# Fitting a minibinder to a DNA polymerase V subunit

The surface this binder covers is a stretch of strands rich in aromatic and aliphatic side chains, bordered by loops and charged residues. It belongs to the autoproteolytic subunit of translesion error-prone DNA polymerase V from Chitinophagaceae. All structures and binding effects here are computed, and none is measured.

Target sequence: MGFPSPAADYIEDRIDLNEVLAPNPLSTFFFRNDGVNMVNAFIPPKALLVVDRSQTPVNGSIVVAVVNGEFVVRYLVINEIKCLLAAANPKVADIVLTGDFTAEIWGVVTGIVTQTKDLKPCTL

Starting binder, 87 residues: GPFTKKSEEKFDELNEKTVEKMEERLEAKGDDLTVDDLEQIAADLIVENNGFLQSAALRKILKAKRKQVGGASVEVLMAAVLAKAAQ

Predicted starting complex, target first:
């Protein structure tokens, strides 16, 4: 083979998943979701979460938090009235953060990787 | 408020331990290291320790090993690792 292929000459159009998913590689970590708490947010069991620890969580962020020493993946709901970690699964209770209870937000979920073979058809 | 940041040093230590384990398993393969081994070892370690693996650290390790296992680009290797970790 004495010369590069035409595809090699056009490599610059190739999508680099690292640039899309992890633009902040020093603050970005990978976290495997093991539960069903966020299935209605397109985060099934075994989904890989891309978590950026440099981002400030806001109302509506999906976060990885530590609650009672356990990692959980939840929506952050914080406004003038409420402070809670909400599930995206009607069968899973929200975690209400009242005065005697604290959590640590570890990082903000900025990307989700899952293989479609692991998804189940909607039964609704 | 109800949120703290007490554990940041602990999580940094967990990431460092994950990197050490990865390097140990890669070194244990020695000259027998294959591209599939590299990808699977990295994916397993992302999963095993609650995923405390910094993207920059993973990229650095893949870059260091890529020529040994057949010269795939770091980008191709990274995509394969993430796909394996997401199974």
């Amino acid at each position: 083979m004495g010369f590069p292929s035409p595809a090699a000459d056009y490599i610059e159009d190739r999508i680099d998943l690292n640039e899309v998913l992890a633009p902040n590689p020093l603050s970005t970590f990978f976290f495997r979701n093991d539960g069903v708490n966020m299935v209605n947010a397109f985060i099934p069991p075994k989904a890989l979460l891309v978590v950026d620890r440099s981002q400030t969580p806001v109302n509506g962020s999906i976060v990885v938090a530590v609650v009672n020493g356990e990692f959980v993946v939840r929506y952050l709901v914080i406004n003038e009235i409420k402070c809670l970690l909400a599930a995206a699964n009607p069968k899973v209770a929200d975690i209400v953060l009242t005065g005697d209870f604290t959590a640590e937000i570890w990082g903000v979920v900025t990307g989700i990787v899952t293989q479609t073979k692991d998804l189940k058809p909607c039964t609704l | 408020g109800p949120f703290t940041k007490k554990s940041e040093e602990k999580f940094d230590e967990l990431n460092e331990k994950t990197v050490e384990k990865m390097e140990e398993r890669l070194e244990a393969k020695g000259d027998d290291l294959t591209v599939d081994d590299l990808e699977q070892i990295a994916a397993d370690l992302i999963v095993e320790n609650n995923g405390f693996l910094q993207s920059a650290a993973l990229r650095k390790i893949l870059k260091a090993k890529r020529k040994q296992v057949g010269g795939a680009s770091v980008e191709v290797l990274m995509a394969a690792v993430l796909a394996k970790a997401a199974q």

Each round makes one or more swaps in the parent sequence, the best binder so far, and is judged against it.

## 1. F3->L, L58->F and L82->V

Problem: What follows from combining F3->L in the binder's opening loop, L58->F in helix 3 and L82->V in helix 4?

Solution: The variant ranks worse and is dropped. In the parent sequence, F3 sits among target residues including L76 and I105, while L58 and L82 meet target F30. The new side chains remain hydrophobic, so shape may matter, but no reliable pose emerges and no single swap can be blamed.

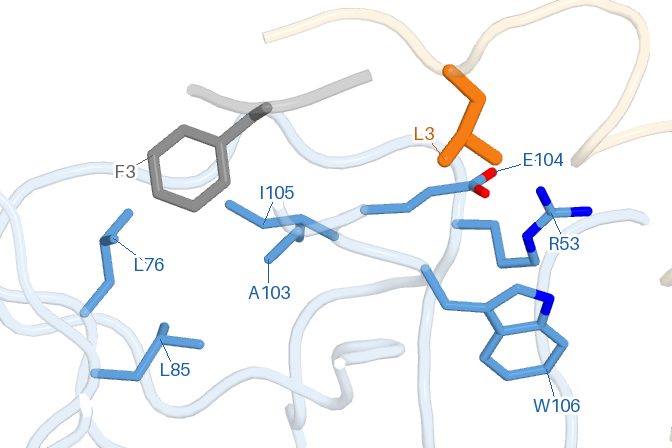
F3->L laid onto the earlier pose near target L76, A103 and I105, with the old side chain gray, the new one orange and target residues blue. In every panel, a dashed line is a polar contact in that particular model; a bond that most other predictions lack is treated as absent in the text.

## 2. A83->M

Problem: Does a longer side chain in helix 4, A83->M, make a difference?

Solution: Predicted binding is about the same, and A83 stays. Methionine keeps the backbone hydrogen bond to target Q115 and also leans against that residue, apparently to little effect.

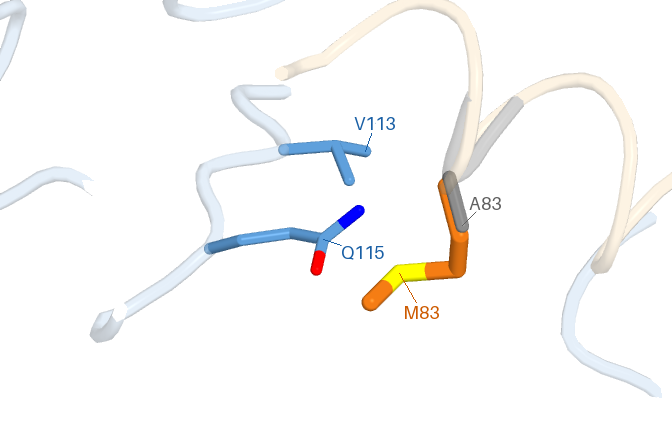
A83->M beside target V113 and Q115.

## 3. K5->R, F52->Y and A56->E

Problem: How do the loop swaps K5->R and F52->Y fare alongside A56->E in helix 3?

Solution: Together they are predicted to improve binding, and all are kept. Where K5 only grazes target E104, R5 hydrogen-bonds to the backbone of target R53. Y52 gives up target F71 and W106 and merely brushes F29, while E56 preserves alanine's contacts. Binder N50 gains contacts with target F31 and R32, and binder S7 loses its bonds to E104. The credit cannot be divided among the swaps.

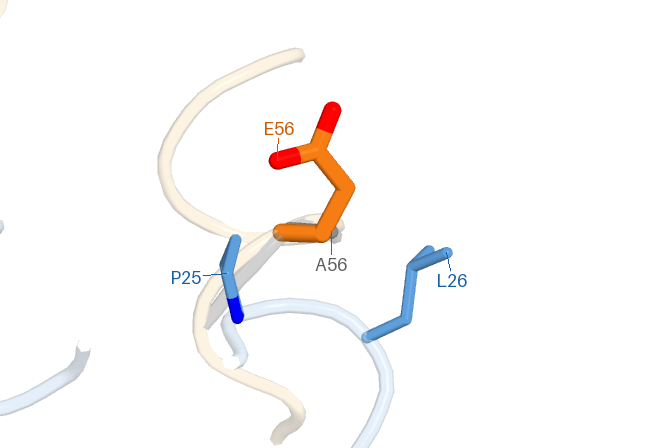
A56->E beside target P25 and L26.

## 4. E8->D, Y52->F and E56->A

Problem: What if E8->D in helix 1 accompanies the reversals Y52->F and E56->A?

Solution: This set ranks worse, so the parent sequence stands. D8 forms a salt bridge with target R53, F52 regains target F71 and W106, and A56 holds the same contacts as E56. However, binder N50 lets go of target R32, and binder L58 of target F30. Those losses may outweigh the gains.

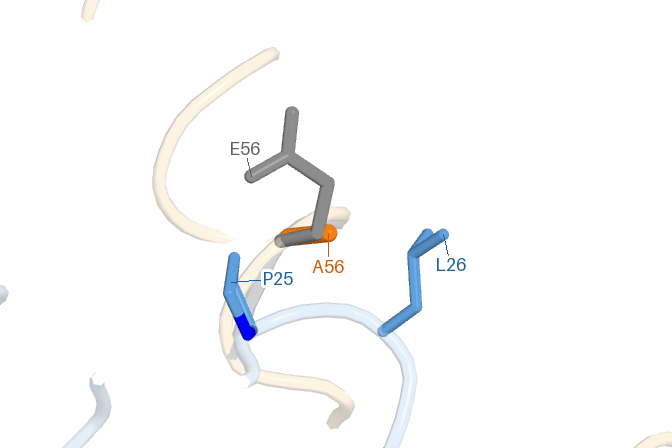
E56->A next to target P25 and L26.

## 5. Q54->Y

Problem: What does Q54->Y do in the loop before helix 3?

Solution: It ranks better and joins the parent sequence. Glutamine hydrogen-bonds to the backbone of target L26 and touches L26 and F29; tyrosine lies against L26, S27 and R53. Its broad ring may cover this loop surface well enough to repay the lost bond. Contacts also shift elsewhere: binder P2 and F3 engage target A103, while binder L53 loses its backbone bond to target F30.

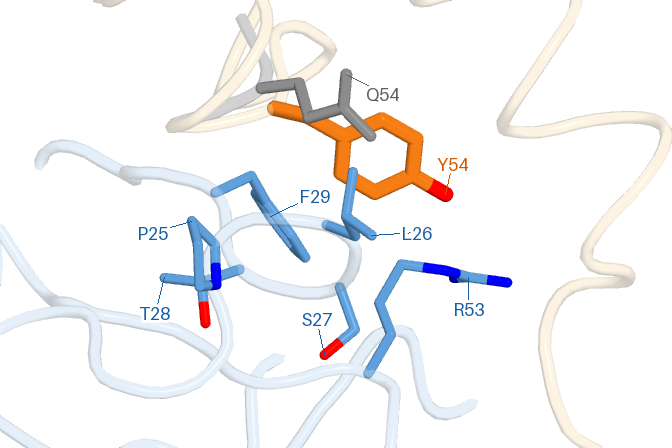
Q54->Y among target L26, S27, F29 and R53.

## 6. Y54->E

Problem: How does the same position respond to a negative charge, Y54->E?

Solution: The swap is predicted to impair binding severely, and Y54 remains. Glutamate might seem a partner for target R53, but the variant cannot be placed with confidence. Losing the ring against target L26 and S27 is a plausible cause.

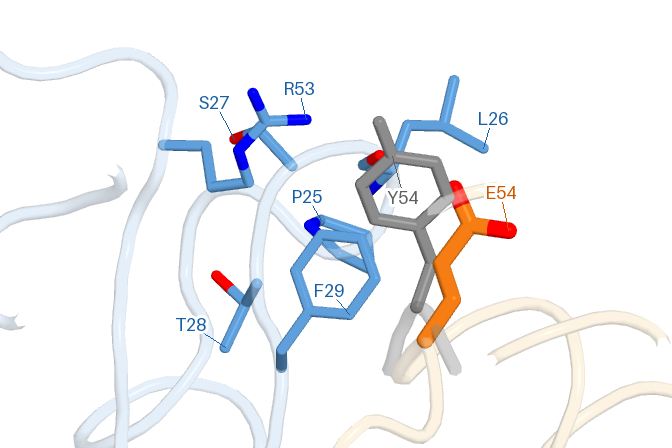
Y54->E with target L26, S27 and R53.

## 7. Y52->F

Problem: What happens when the loop swap Y52->F is made alone?

Solution: Predicted binding improves, and F52 is carried forward. Tyrosine now rests on target W106, whereas phenylalanine reaches both F29 and W106. Shedding the hydroxyl may suit this aromatic patch. Rounds 3 and 4 favor the tyrosine designs, but they mix several swaps and precede Y54, so the preference may depend on context.

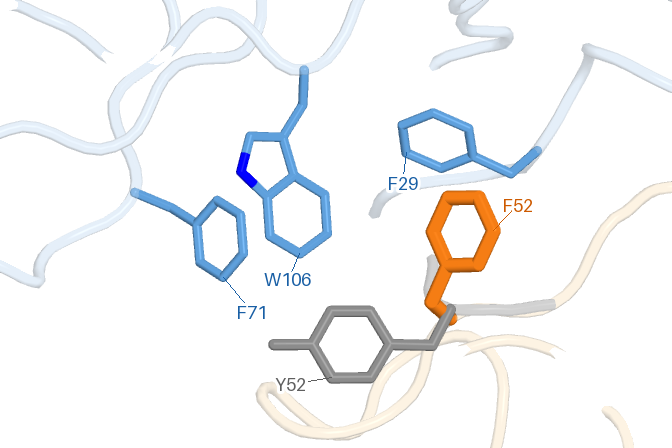
Y52->F among target F29, F71 and W106.

## 8. E56->A

Problem: What is the effect of E56->A by itself, near the start of helix 3?

Solution: The ranking hardly moves, and E56 stays. Both residues touch target P25 and L26 and make a backbone hydrogen bond with P25. That bond needs no particular side chain, which may explain the tolerance.

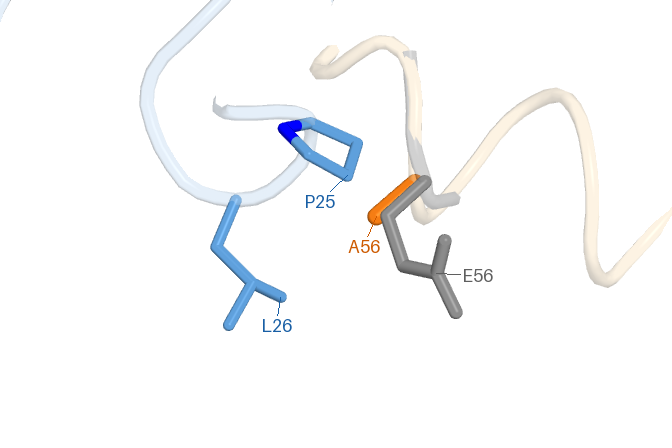
E56->A alongside target P25 and L26.

## 9. F52->E

Problem: Where does the loop swap F52->E leave the design?

Solution: It ranks far worse and is discarded. F52 lies against target F29 and W106, while the glutamate variant has no dependable pose. Burying a carboxylate among these rings would probably cost it water without supplying an opposite charge.

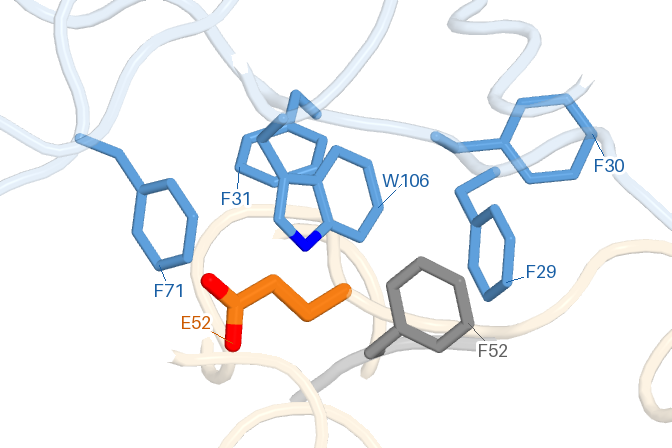
F52->E near target F29, F71 and W106.

## 10. E8->D

Problem: How does E8->D, which shortens an acidic side chain in helix 1, perform alone?

Solution: It is predicted to improve binding and is adopted. E8 scarcely meets target R53, but D8 forms a salt bridge with it, suggesting that the shorter chain positions the charge better. Binder Q87 also gains contact with target K117. Round 4 contains this same swap, a reminder that a group's result need not apply to each member.

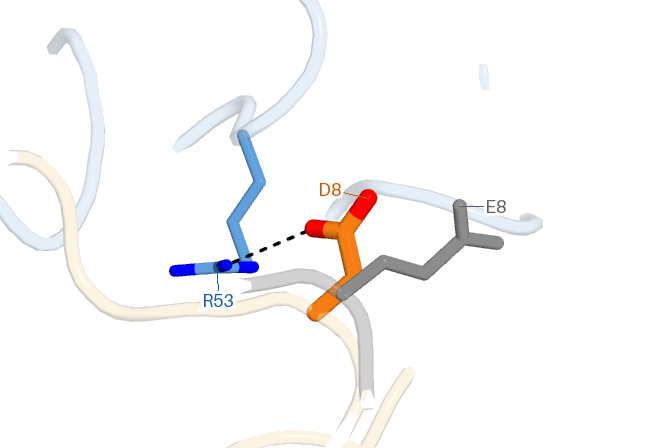
E8->D beside target R53.

## 11. F52->L, E56->K and L82->P

Problem: What comes of joining F52->L in the loop, E56->K in helix 3 and L82->P in helix 4?

Solution: The design ranks far worse, and none of the swaps is kept. They remove the ring facing target F29, F71 and W106, reverse a charge beside P25, and replace the leucine on F30 and L48. Proline may also disrupt the helix. No trustworthy pose results, and the effects cannot be separated.

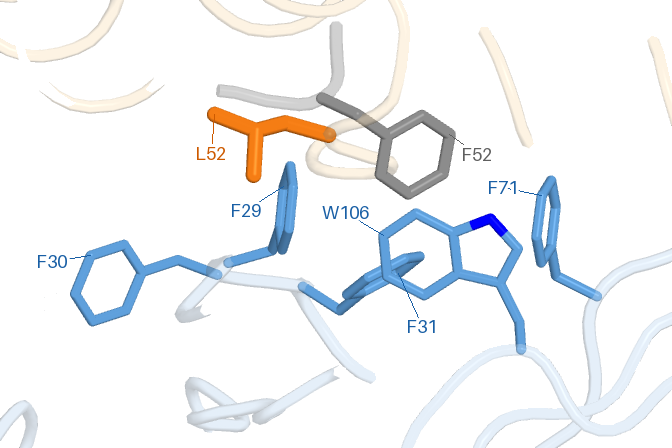
F52->L near target F29, F71 and W106.

## 12. L53->T

Problem: Does L53->T, a smaller and more polar loop residue, change anything?

Solution: Predicted binding falls sharply, so L53 stays. Leucine only skims target T28, F29 and F30, and the variant has no convincing placement. Such light contacts do not explain the loss; leucine may help shape the loop carrying binder F52 and Y54.

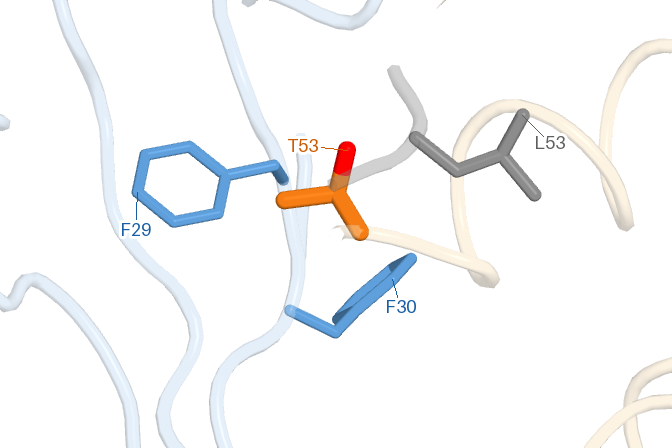
L53->T laid onto the earlier pose beside target F29 and F30.

## 13. S7->N, L82->F and Q87->F

Problem: How does the binder take S7->N in its opening loop, L82->F in helix 4 and Q87->F at its end?

Solution: It ranks far worse, leaving the parent sequence unchanged. Beforehand, the S7 backbone bonds to target R53, L82 meets target F30 and L48, and Q87 engages target R32 and K117. Afterward the pose is uncertain. Crowding at position 82 is possible, but any of the swaps could be responsible.

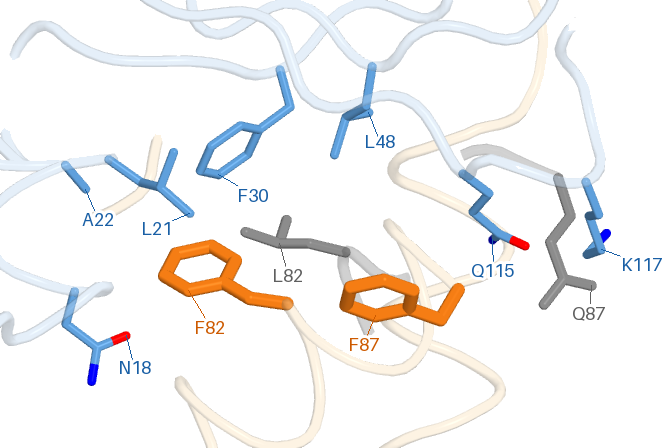
L82->F and Q87->F with target F30, L48, Q115 and K117.

## 14. A86->W

Problem: What does a large ring, A86->W, do at the end of helix 4?

Solution: It is predicted to impair binding greatly and is rejected. Alanine touches target V113; tryptophan adds L48, Q115 and a hydrogen bond to the V113 backbone. Yet binder A83, A85 and Q87 lose their respective contacts with target Q115, L48 and K117. The ring seems to gain its place at its neighbors' expense.

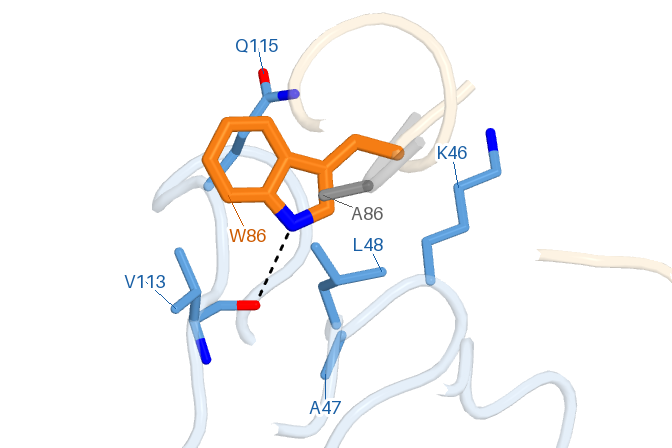
A86->W among target L48, V113 and Q115.

## 15. M78->Y

Problem: How does M78->Y fare earlier in that helix?

Solution: The variant ranks worse, and M78 is retained. Methionine rests on target N18. Tyrosine also reaches target L17 and F30 and hydrogen-bonds to N18, as does binder S55. These added contacts leave the decline unexplained.

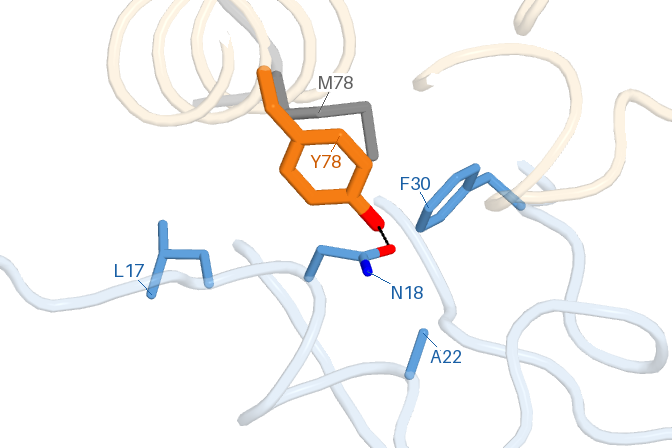
M78->Y near target L17, N18 and F30.

## 16. F3->N

Problem: What results from F3->N in the opening loop?

Solution: Modelled binding is far weaker, so F3 stays. Phenylalanine nestles among target L76, I78, A103 and I105, whereas asparagine finds no lasting contact. Binder T4 also loses its backbone bonds to A103 and I105, although binder S7 gains contacts with target R53 and E104. The ring probably anchors this segment so that the backbones can pair.

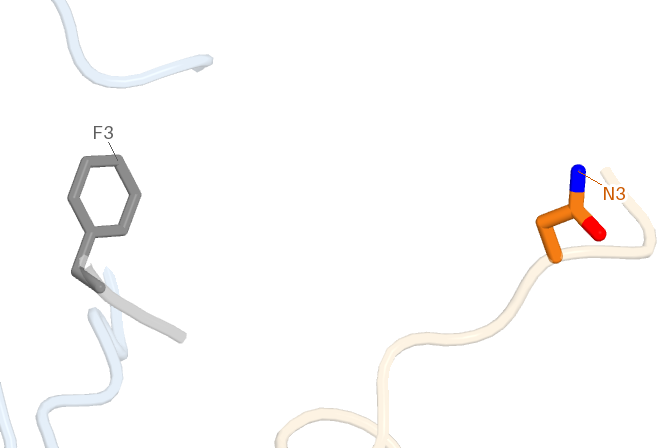
F3->N with the old binder laid onto the new pose and no target residue close enough to draw.

## 17. P2->V

Problem: What about P2->V, one position earlier?

Solution: The two designs rank about level, and P2 is kept. Proline touches target C83 and valine touches T102 instead, apparently an even trade.

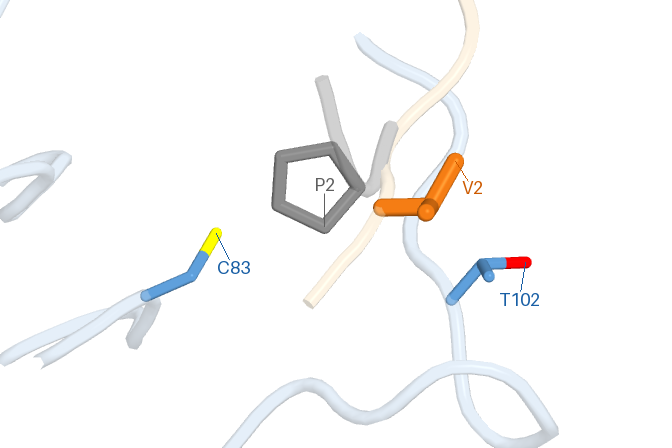
P2->V with target C83 and T102.

## What this target wants from a binder

The best design comes from round 10 and carries K5->R, E8->D, Q54->Y and A56->E. It ranks far better than the start, and its interface is predicted with confidence.

Final sequence: GPFTRKSDEKFDELNEKTVEKMEERLEAKGDDLTVDDLEQIAADLIVENNGFLYSEALRKILKAKRKQVGGASVEVLMAAVLAKAAQ

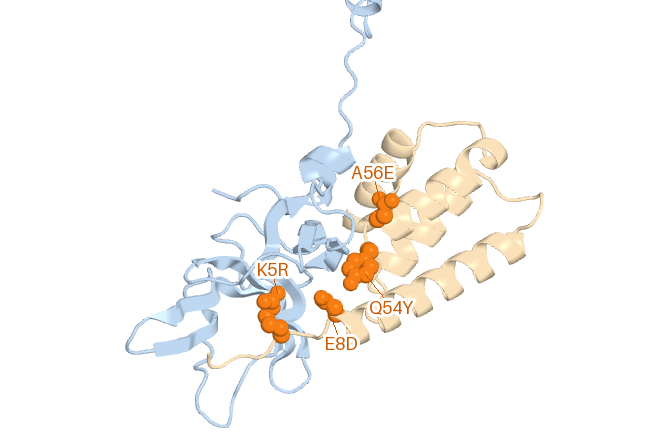
The final complex, with the target pale blue, the binder pale orange and the side chains from K5->R, E8->D, Q54->Y and A56->E as orange spheres.

The predictions favor aromatic anchors in the binder's loops: F3 in the hydrophobic patch around target L76 and I105, F52 against target F29, F71 and W106, and Y54 over target L26 and S27. They also favor a short acid, D8, opposite target R53, and leucine over threonine at binder position 53. Binder T4, S55 and E56 supply backbone hydrogen bonds. L82 covers target F30 and L48 and seems worth keeping, though it is never changed alone.

Binder positions 2, 56 and 83 tolerate the single swaps tried. The predictions argue against replacing the aromatic anchors with acids or small polar residues, and against bulky rings at positions 78 and 86, even when those rings add contacts.